Biochemist: What surface does this antibody Fv cover on its target, a DUF721 domain-containing protein from Chitinophagales?

The target sequence is MKHGNVQSLREAIDEVLNTYQLKERINAVSLEQNWELLFGKTIARYTRKIFISDHKLFLTIESAPLREELMYSKTKMIAIINERIAENFITEIIIR

The starting antibody is VH: EVQLQQSGPELVKPGASVKMSCKASGYTFTDGAMNWVKQSHGKSLEWIGRINPYNGDTFYNQKFKGKATLTVDKSSRTAHMELRSLTSADSALYFCVRPGLPVIDGTNYWGQGTTVTVSS VL: DILLTQSPAILSVSPGERVSFSCRASQSVDDLLHWYQQRTNGSPRLVIKYADELVSGIPSRFSGSGSGTDFTLSINSVESEDIADYYCQQSHSSVRTFGGGTKLEIK

Backbone model:
Amino acid sequence: MKHGNVQSLREAIDEVLNTYQLKERINAVSLEQNWELLFGKTIARYTRKIFISDHKLFLTIESAPLREELMYSKTKMIAIINERIAENFITEIIIR
Amino acid sequence: EVQLQQSGPELVKPGASVKMSCKASGYTFTDGAMNWVKQSHGKSLEWIGRINPYNGDTFYNQKFKGKATLTVDKSSRTAHMELRSLTSADSALYFCVRPGLPVIDGTNYWGQGTTVTVSS
Amino acid sequence: DILLTQSPAILSVSPGERVSFSCRASQSVDDLLHWYQQRTNGSPRLVIKYADELVSGIPSRFSGSGSGTDFTLSINSVESEDIADYYCQQSHSSVRTFGGGTKLEIK
Repeated sequence: MKHGNVQSLREAIDEVLNTYQLKERINAVSLEQNWELLFGKTIARYTRKIFISDHKLFLTIESAPLREELMYSKTKMIAIINERIAENFITEIIIR
Repeated sequence: EVQLQQSGPELVKPGASVKMSCKASGYTFTDGAMNWVKQSHGKSLEWIGRINPYNGDTFYNQKFKGKATLTVDKSSRTAHMELRSLTSADSALYFCVRPGLPVIDGTNYWGQGTTVTVSS
Repeated sequence: DILLTQSPAILSVSPGERVSFSCRASQSVDDLLHWYQQRTNGSPRLVIKYADELVSGIPSRFSGSGSGTDFTLSINSVESEDIADYYCQQSHSSVRTFGGGTKLEIK
């Protein structure tokens, strides 16, 4: 039943972390599958990599002028992603 | 509603300088590069450069380096362009544009233009 | 700098006709080519972005096509409100450049 307060607390923390990581992975796959639908052909064509970790979306965009313009659209992109994929999914976008 | 209000027409002598303004409203000023475009004789459009209003970083078309200087005043939400050593070739209509290109959706927003006339 | 050549300089058509505007780039700009409309005494407005994406609020009679070096803006049934100058612009280079424009006139 109880394995000591320290051991039981550690087990509960580990289960929460595993659930969080699984949900983020599921949401990341959904975003990748919907990337072109959400942001169109041009953005999809120039997006080399999509990576999500700790509520941060890392984008590798193969066009310097497009990267510059996207930096000014981050707030709108976050709103679109979170409405379509999951509430509170992405809080920050980092463009490389 | 996004609006870019540019300063009024300028009549100036050759060799002088002029500084024009572009006041932004309806959006967060630091969330978009301000671009500047020259239109000569109501036809030719030339991109001058852009400024990042958050940190003041600029990038210029090489043709306008030394001619144009872009600055911003975040407290008044105003971008400025100064043209120096004016000649008759600088007589044109000058626009501010925000953003340069809308990547996600929507459009860009242009000011109404500032006419500069250089004459003796 | 990437040179954009627009032809013809003037298009003169009757209402209801289809028109096409040509823009040729001196080197490939991929699909990073955009079209602007400028009416008399007005500021330019974006009509087509990224070769073929219709800008929100622009009538569906406008369309764009092309990639690389050859691009076309089309209006499938011209209306009197379409009288304007039309410019192409590339954003492939950090130094953006515009075409020389094509004037649309309606008989």

Structural biologist: A mostly helical face that mixes hydrophobic and charged side chains. All structures and binding effects here come from prediction, not measurement. HC and LC mark the antibody's heavy and light chains, and numbering runs sequentially along each chain. Initially, CDR-H3 lies against the target's Phe39, Leu70 and Met77, the LC meets its Thr42, Arg45 and Tyr46, and antibody arginines pair with its Glu68 and Glu69.

Biochemist: What does tryptophan in place of HC Pro99, in CDR-H3, do?

Structural biologist: It is predicted to be tolerated, ranking about the same. Proline grazes target Glu69, while tryptophan finds no consistent partner. Neighbouring residues gain hydrophobic contacts without net benefit, so the parent sequence, meaning the best so far, stays.

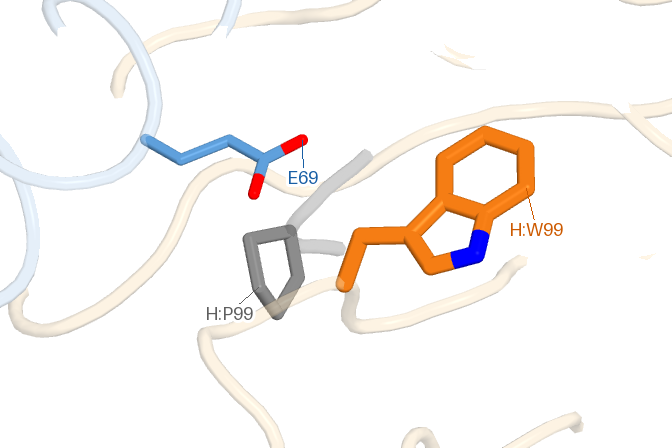
Tryptophan (orange) in place of HC Pro99 (gray), with target Glu69 (blue). Only one of the repeated predictions is pictured each time, with dashes for its possible hydrogen bonds; some don't hold up in repeat predictions, and the text doesn't count them.

Biochemist: And isoleucine in place of LC Asp31, in CDR-L1?

Structural biologist: That variant ranks better and becomes the parent sequence. Aspartate forms a salt bridge with target Arg45 and a hydrogen bond to Tyr46; isoleucine packs against both and Thr42. Covering their nonpolar portions probably outweighs polar bonds that compete with water.

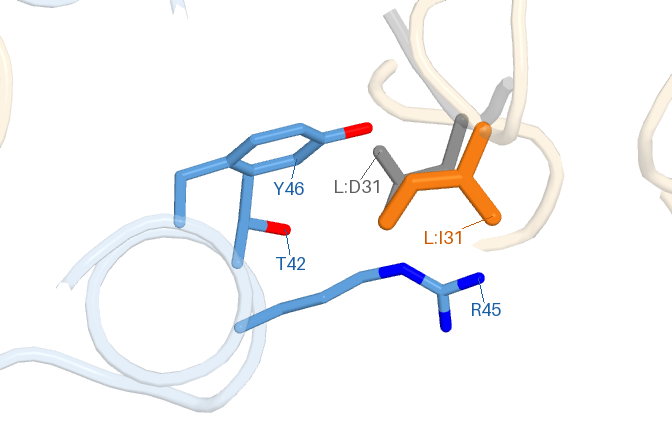
Isoleucine in place of LC Asp31, with target Thr42, Arg45 and Tyr46.

Biochemist: How about arginines in place of HC Gly32 and Pro102, tyrosine in place of HC Val103, and leucine in place of LC Ile31?

Structural biologist: This is expected to be a far weaker binder. In CDR-H1, HC Arg32 gains hydrogen bonds to target Ser73 and the Glu69 backbone, and the tyrosine retains target Phe39. But the proline's packing against target Glu69 and Leu70 disappears, along with its backbone bond to Ser73, and leucine packs less extensively than isoleucine. The blame cannot be apportioned.

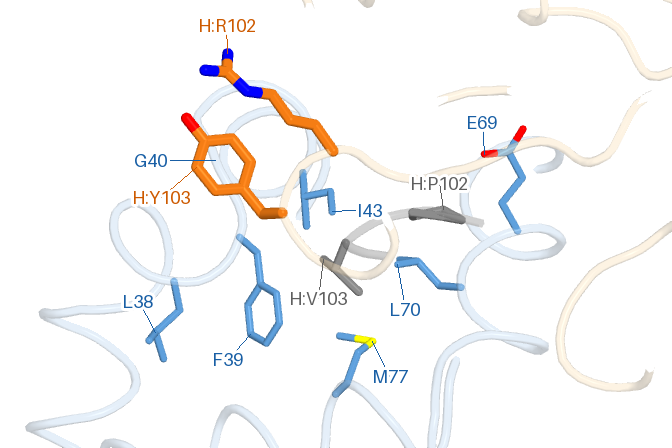
Tyrosine in place of HC Val103 and arginine in place of HC Pro102, with target Phe39, Gly40, Glu69 and Leu70.

Biochemist: What about alanine in place of HC Leu101, phenylalanine in place of HC Ile104, methionine in place of LC Tyr50, and asparagine in place of LC His92?

Structural biologist: Together they rank worse. In CDR-H3, phenylalanine reaches beyond target Lys76 to Phe39, Leu70, Met77 and their neighbours, while alanine trades target Tyr72 for Glu69. The LC positions keep their contacts. Broader packing at one site does not guarantee an overall gain.

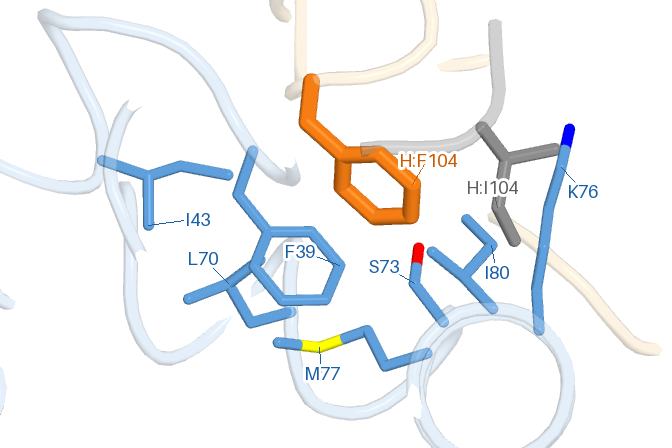
Phenylalanine in place of HC Ile104, old binder overlaid on the new pose, with target Phe39, Leu70, Lys76 and Met77.

Biochemist: And phenylalanines in place of HC Val103 and LC Asp52, with valines in place of LC Ile31 and Leu32?

Structural biologist: That set is predicted to be severely damaging. The original residues contact target Phe39, Thr42, Arg45 and Tyr46, and the CDR-L2 aspartate pairs with target Lys41. The variant cannot be placed reliably, so its contacts offer no explanation.

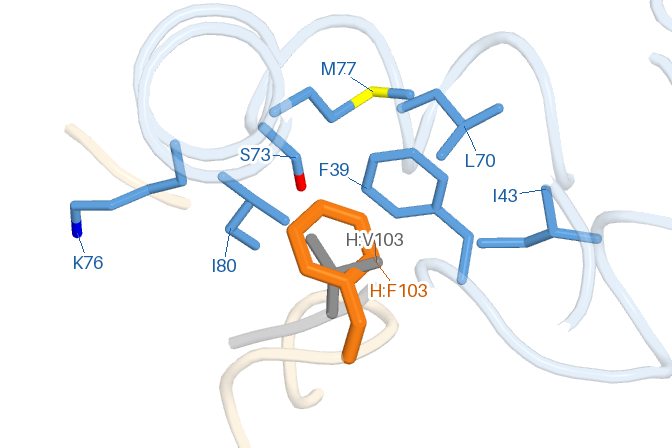
Phenylalanine in place of HC Val103, with target Phe39, Ile43, Leu70 and Met77.

Biochemist: What happens with just leucine in place of HC Gly32?

Structural biologist: It ranks far worse. Either residue only brushes target Tyr72, and HC Val103 even gains target Ser73, so contacts don't explain it. Perhaps the loop needs glycine's small size or backbone freedom.

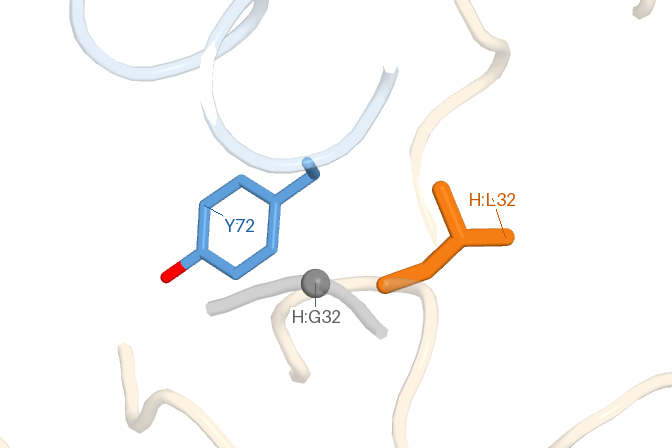
Leucine in place of HC Gly32, with target Tyr72.

Biochemist: And asparagine in place of LC Ile31?

Structural biologist: Weaker binding is expected. Hydrogen bonds replace the packing against target Thr42, Arg45 and Tyr46, and LC Asp30 loses its salt bridge to that arginine. As with aspartate, a polar side chain seems less suitable here.

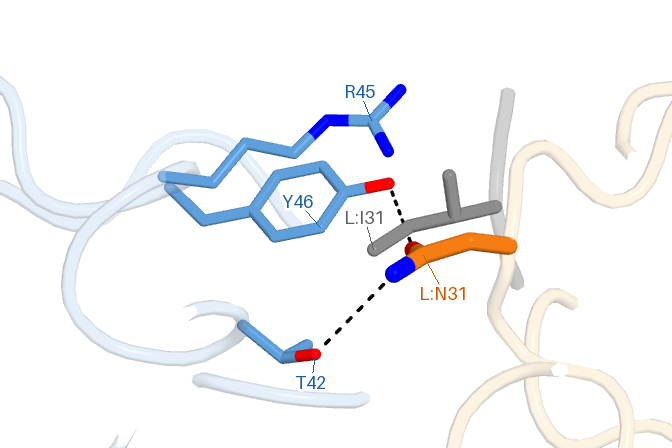
Asparagine in place of LC Ile31, with target Thr42, Arg45 and Tyr46.

Biochemist: How does proline in place of HC Gly32 fare?

Structural biologist: It is predicted to be damaging. The faint contact with target Tyr72 persists, which again suggests a problem with loop shape, since proline restricts the backbone.

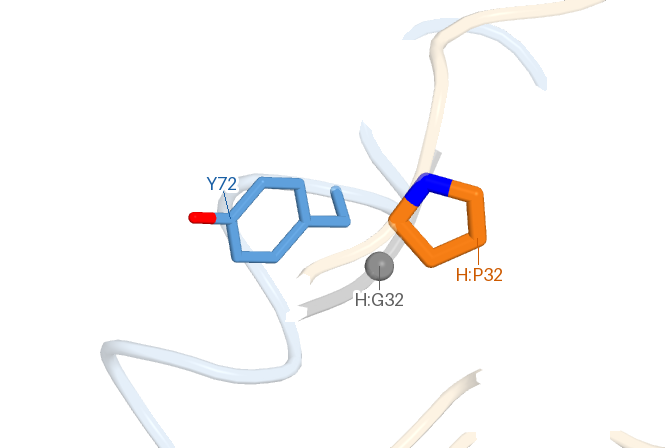
Proline in place of HC Gly32, with target Tyr72.

Biochemist: And methionine in place of HC Pro53, in CDR-H2?

Structural biologist: The variant ranks worse. Only a marginal contact with target Tyr72 is lost, so proline may matter more for bracing its loop.

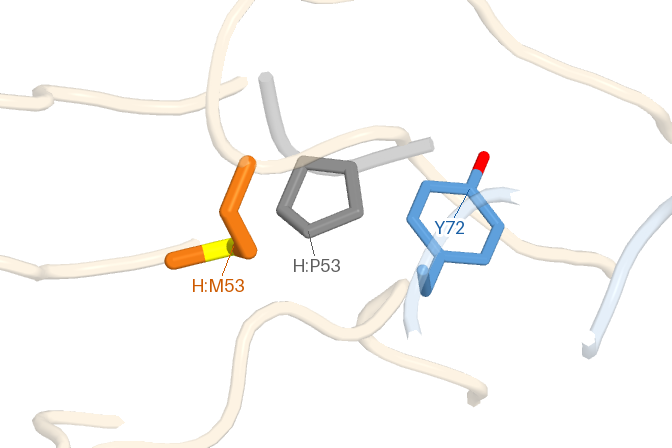
Methionine in place of HC Pro53, with target Tyr72.

Biochemist: What about valine in place of HC Ala33, in CDR-H1?

Structural biologist: The prediction is a much weaker binder. Alanine rests against target Tyr72; valine also meets Glu68. Its branched side chain may crowd a snug site beside a charged group.

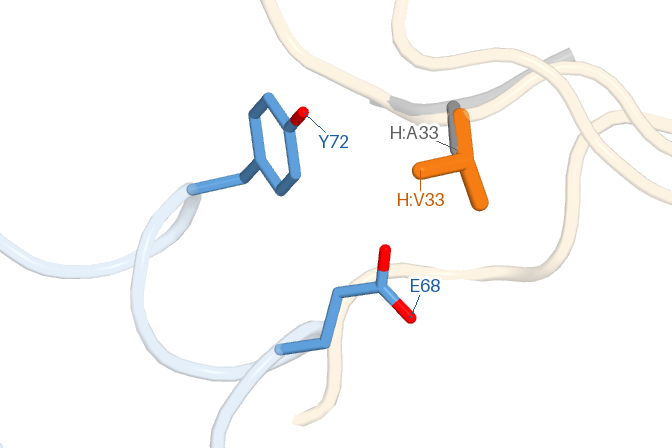
Valine in place of HC Ala33, with target Glu68 and Tyr72.

Biochemist: And arginine in place of HC Ile104?

Structural biologist: That ranks worse. Packing shifts from target Lys76 to Ile80, and HC Pro102 picks up target Leu66. A positive charge plausibly fits poorly between a lysine and hydrophobic residues.

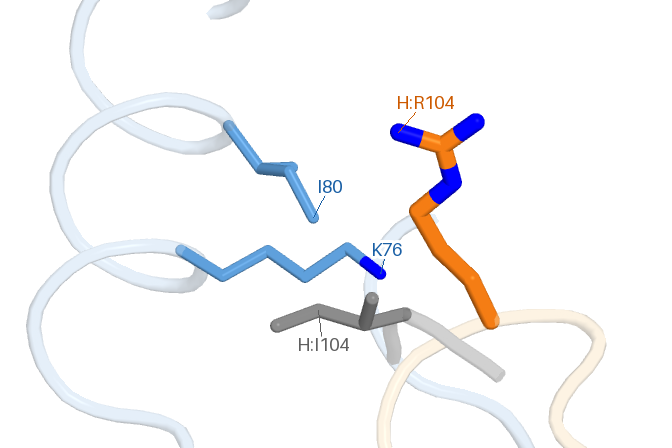
Arginine in place of HC Ile104, old binder overlaid on the new pose, with target Lys76 and Ile80.

Biochemist: What does alanine in place of HC Leu101 do alone?

Structural biologist: It is predicted to be damaging. Leucine lies against target Tyr72, whereas alanine merely skims Ser73, probably too short to cover the ring. This may also contribute to the earlier combination's decline.

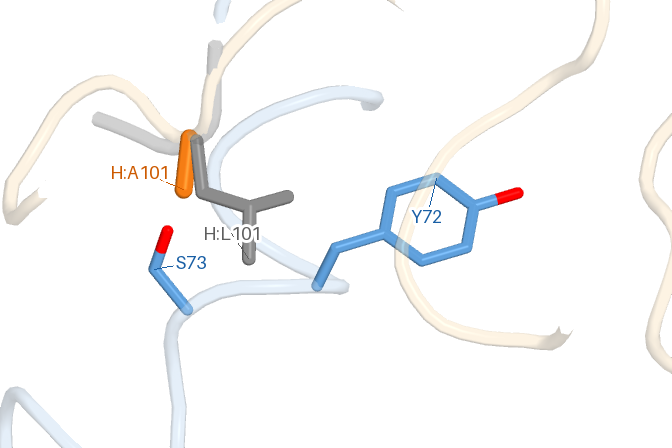
Alanine in place of HC Leu101, with target Tyr72 and Ser73.

Biochemist: And valine in place of LC Ile31, with glycine in place of LC Ser94, in CDR-L3?

Structural biologist: The pair is expected to weaken binding. Valine keeps target Arg45 and Tyr46 but misses Thr42, and glycine loses light contact with target Ala64 and Pro65. A new hydrogen bond from LC Tyr50 to target Glu69 apparently doesn't compensate.

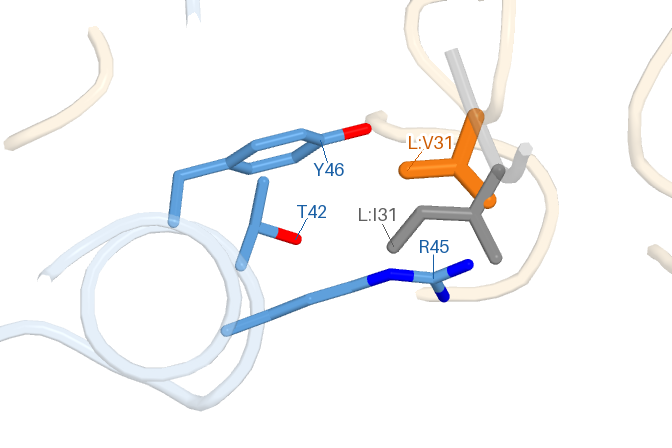
Valine in place of LC Ile31, with target Thr42, Arg45 and Tyr46.

Biochemist: How about aspartate in place of HC Asn108 and threonine in place of LC Ser93?

Structural biologist: They are predicted to be advantageous, and both enter the parent sequence. The contacts don't reveal why: the CDR-H3 position has no stable target partner either way, and the CDR-L3 threonine, like serine, just grazes target Pro65.

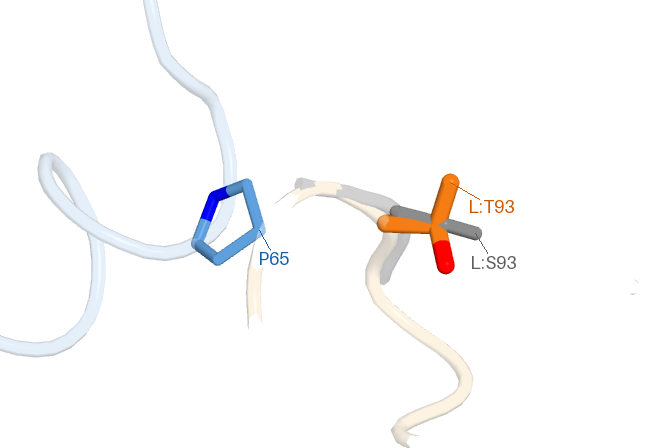
Threonine in place of LC Ser93, with target Pro65.

Biochemist: What of tryptophan in place of HC Pro99, serine in place of LC Leu54, valine in place of LC Ser91, and leucine in place of LC Ser94?

Structural biologist: This variant is expected to be a stronger binder and becomes the parent sequence. LC Leu94 packs against target Ala64 and Pro65, where serine hardly reaches, and HC Pro102 gains target Leu66. Tryptophan and valine only skim the target, and LC Ser54, in CDR-L2, has no lasting contact. Leucine's nonpolar packing is a plausible cause, though no variant isolates it.

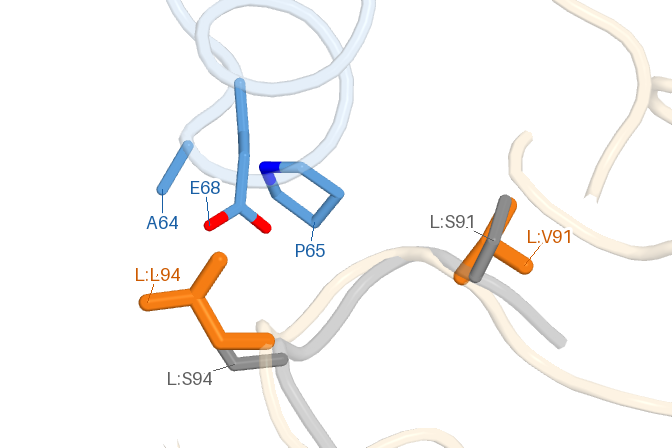
Leucine in place of LC Ser94 and valine in place of LC Ser91, with target Ala64, Pro65 and Glu68.

Biochemist: And glycine in place of HC Ala33, phenylalanines in place of LC Tyr50 and His92, and histidine in place of LC Arg96?

Structural biologist: They rank far worse. The CDR-L3 arginine's salt bridge to target Glu69 vanishes, HC positions 33 and 101 stop packing against target Tyr72, and HC Pro102 loses contacts. HC Arg98 also approaches the like-charged target Lys76. Any of these could contribute; the phenylalanines keep their predecessors' contacts.

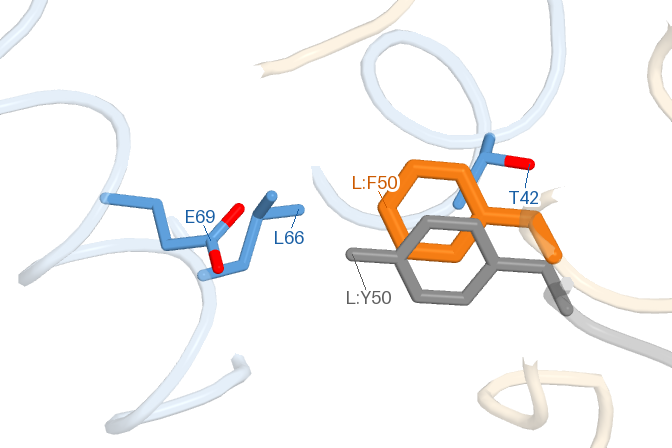
Phenylalanine in place of LC Tyr50, with target Thr42, Leu66 and Glu69.

Biochemist: What about aspartate in place of HC Gly32, glutamate in place of HC Pro102, tryptophan in place of LC Tyr50, and serine in place of LC Asp52?

Structural biologist: The combination is predicted to be highly damaging. The new aspartate pairs with target Lys76 and tryptophan adds target Leu66, but the proline's contacts and the salt bridge to target Lys41 go. Packing elsewhere against target Tyr46, Tyr72 and Met77 also suffers, suggesting a widely disturbed fit.

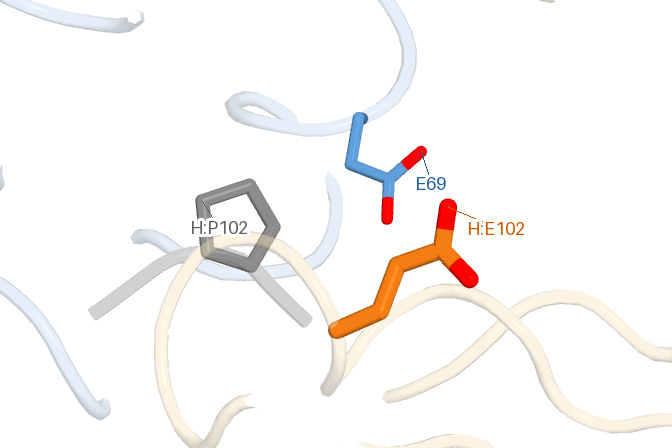
Glutamate in place of HC Pro102, old binder overlaid on the new pose, with target Glu69.

Biochemist: Which design comes out best overall?

Structural biologist: The one carrying HC Trp99 and Asp108 with LC Ile31, Ser54, Val91, Thr93 and Leu94. It ranks far better than the start, with a confidently predicted interface.

Its sequence is VH: EVQLQQSGPELVKPGASVKMSCKASGYTFTDGAMNWVKQSHGKSLEWIGRINPYNGDTFYNQKFKGKATLTVDKSSRTAHMELRSLTSADSALYFCVRWGLPVIDGTDYWGQGTTVTVSS VL: DILLTQSPAILSVSPGERVSFSCRASQSVDILLHWYQQRTNGSPRLVIKYADESVSGIPSRFSGSGSGTDFTLSINSVESEDIADYYCQQVHTLVRTFGGGTKLEIK

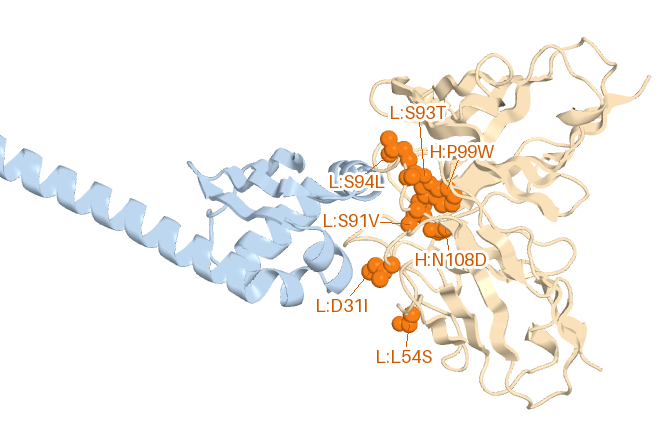
The final complex, with the target pale blue, the binder pale orange and side chains that differ from the start as orange spheres.

Biochemist: So what does this target want from a binder?

Structural biologist: The predictions favor a hydrophobic CDR-H3: HC Leu101 against target Tyr72, HC Pro102 against target Leu66, Glu69 and Leu70, and HC Val103 and Ile104 around target Phe39, Lys76 and Met77. They also favor nonpolar packing from LC Ile31 on target Arg45 and Tyr46 and, less certainly, from LC Leu94 on target Ala64 and Pro65.

The best model keeps complementary charges around these: HC Arg50 with target Glu68, LC Arg96 with target Glu69, LC Asp30 with target Arg45, and LC Asp52 with target Lys41. Near target Tyr72, the predictions prefer small HC Gly32 and Ala33 and rigid HC Pro53. They argue against enlarging those small residues, shortening HC Leu101, placing arginine at HC 104 or making LC 31 polar, even when new contacts appear.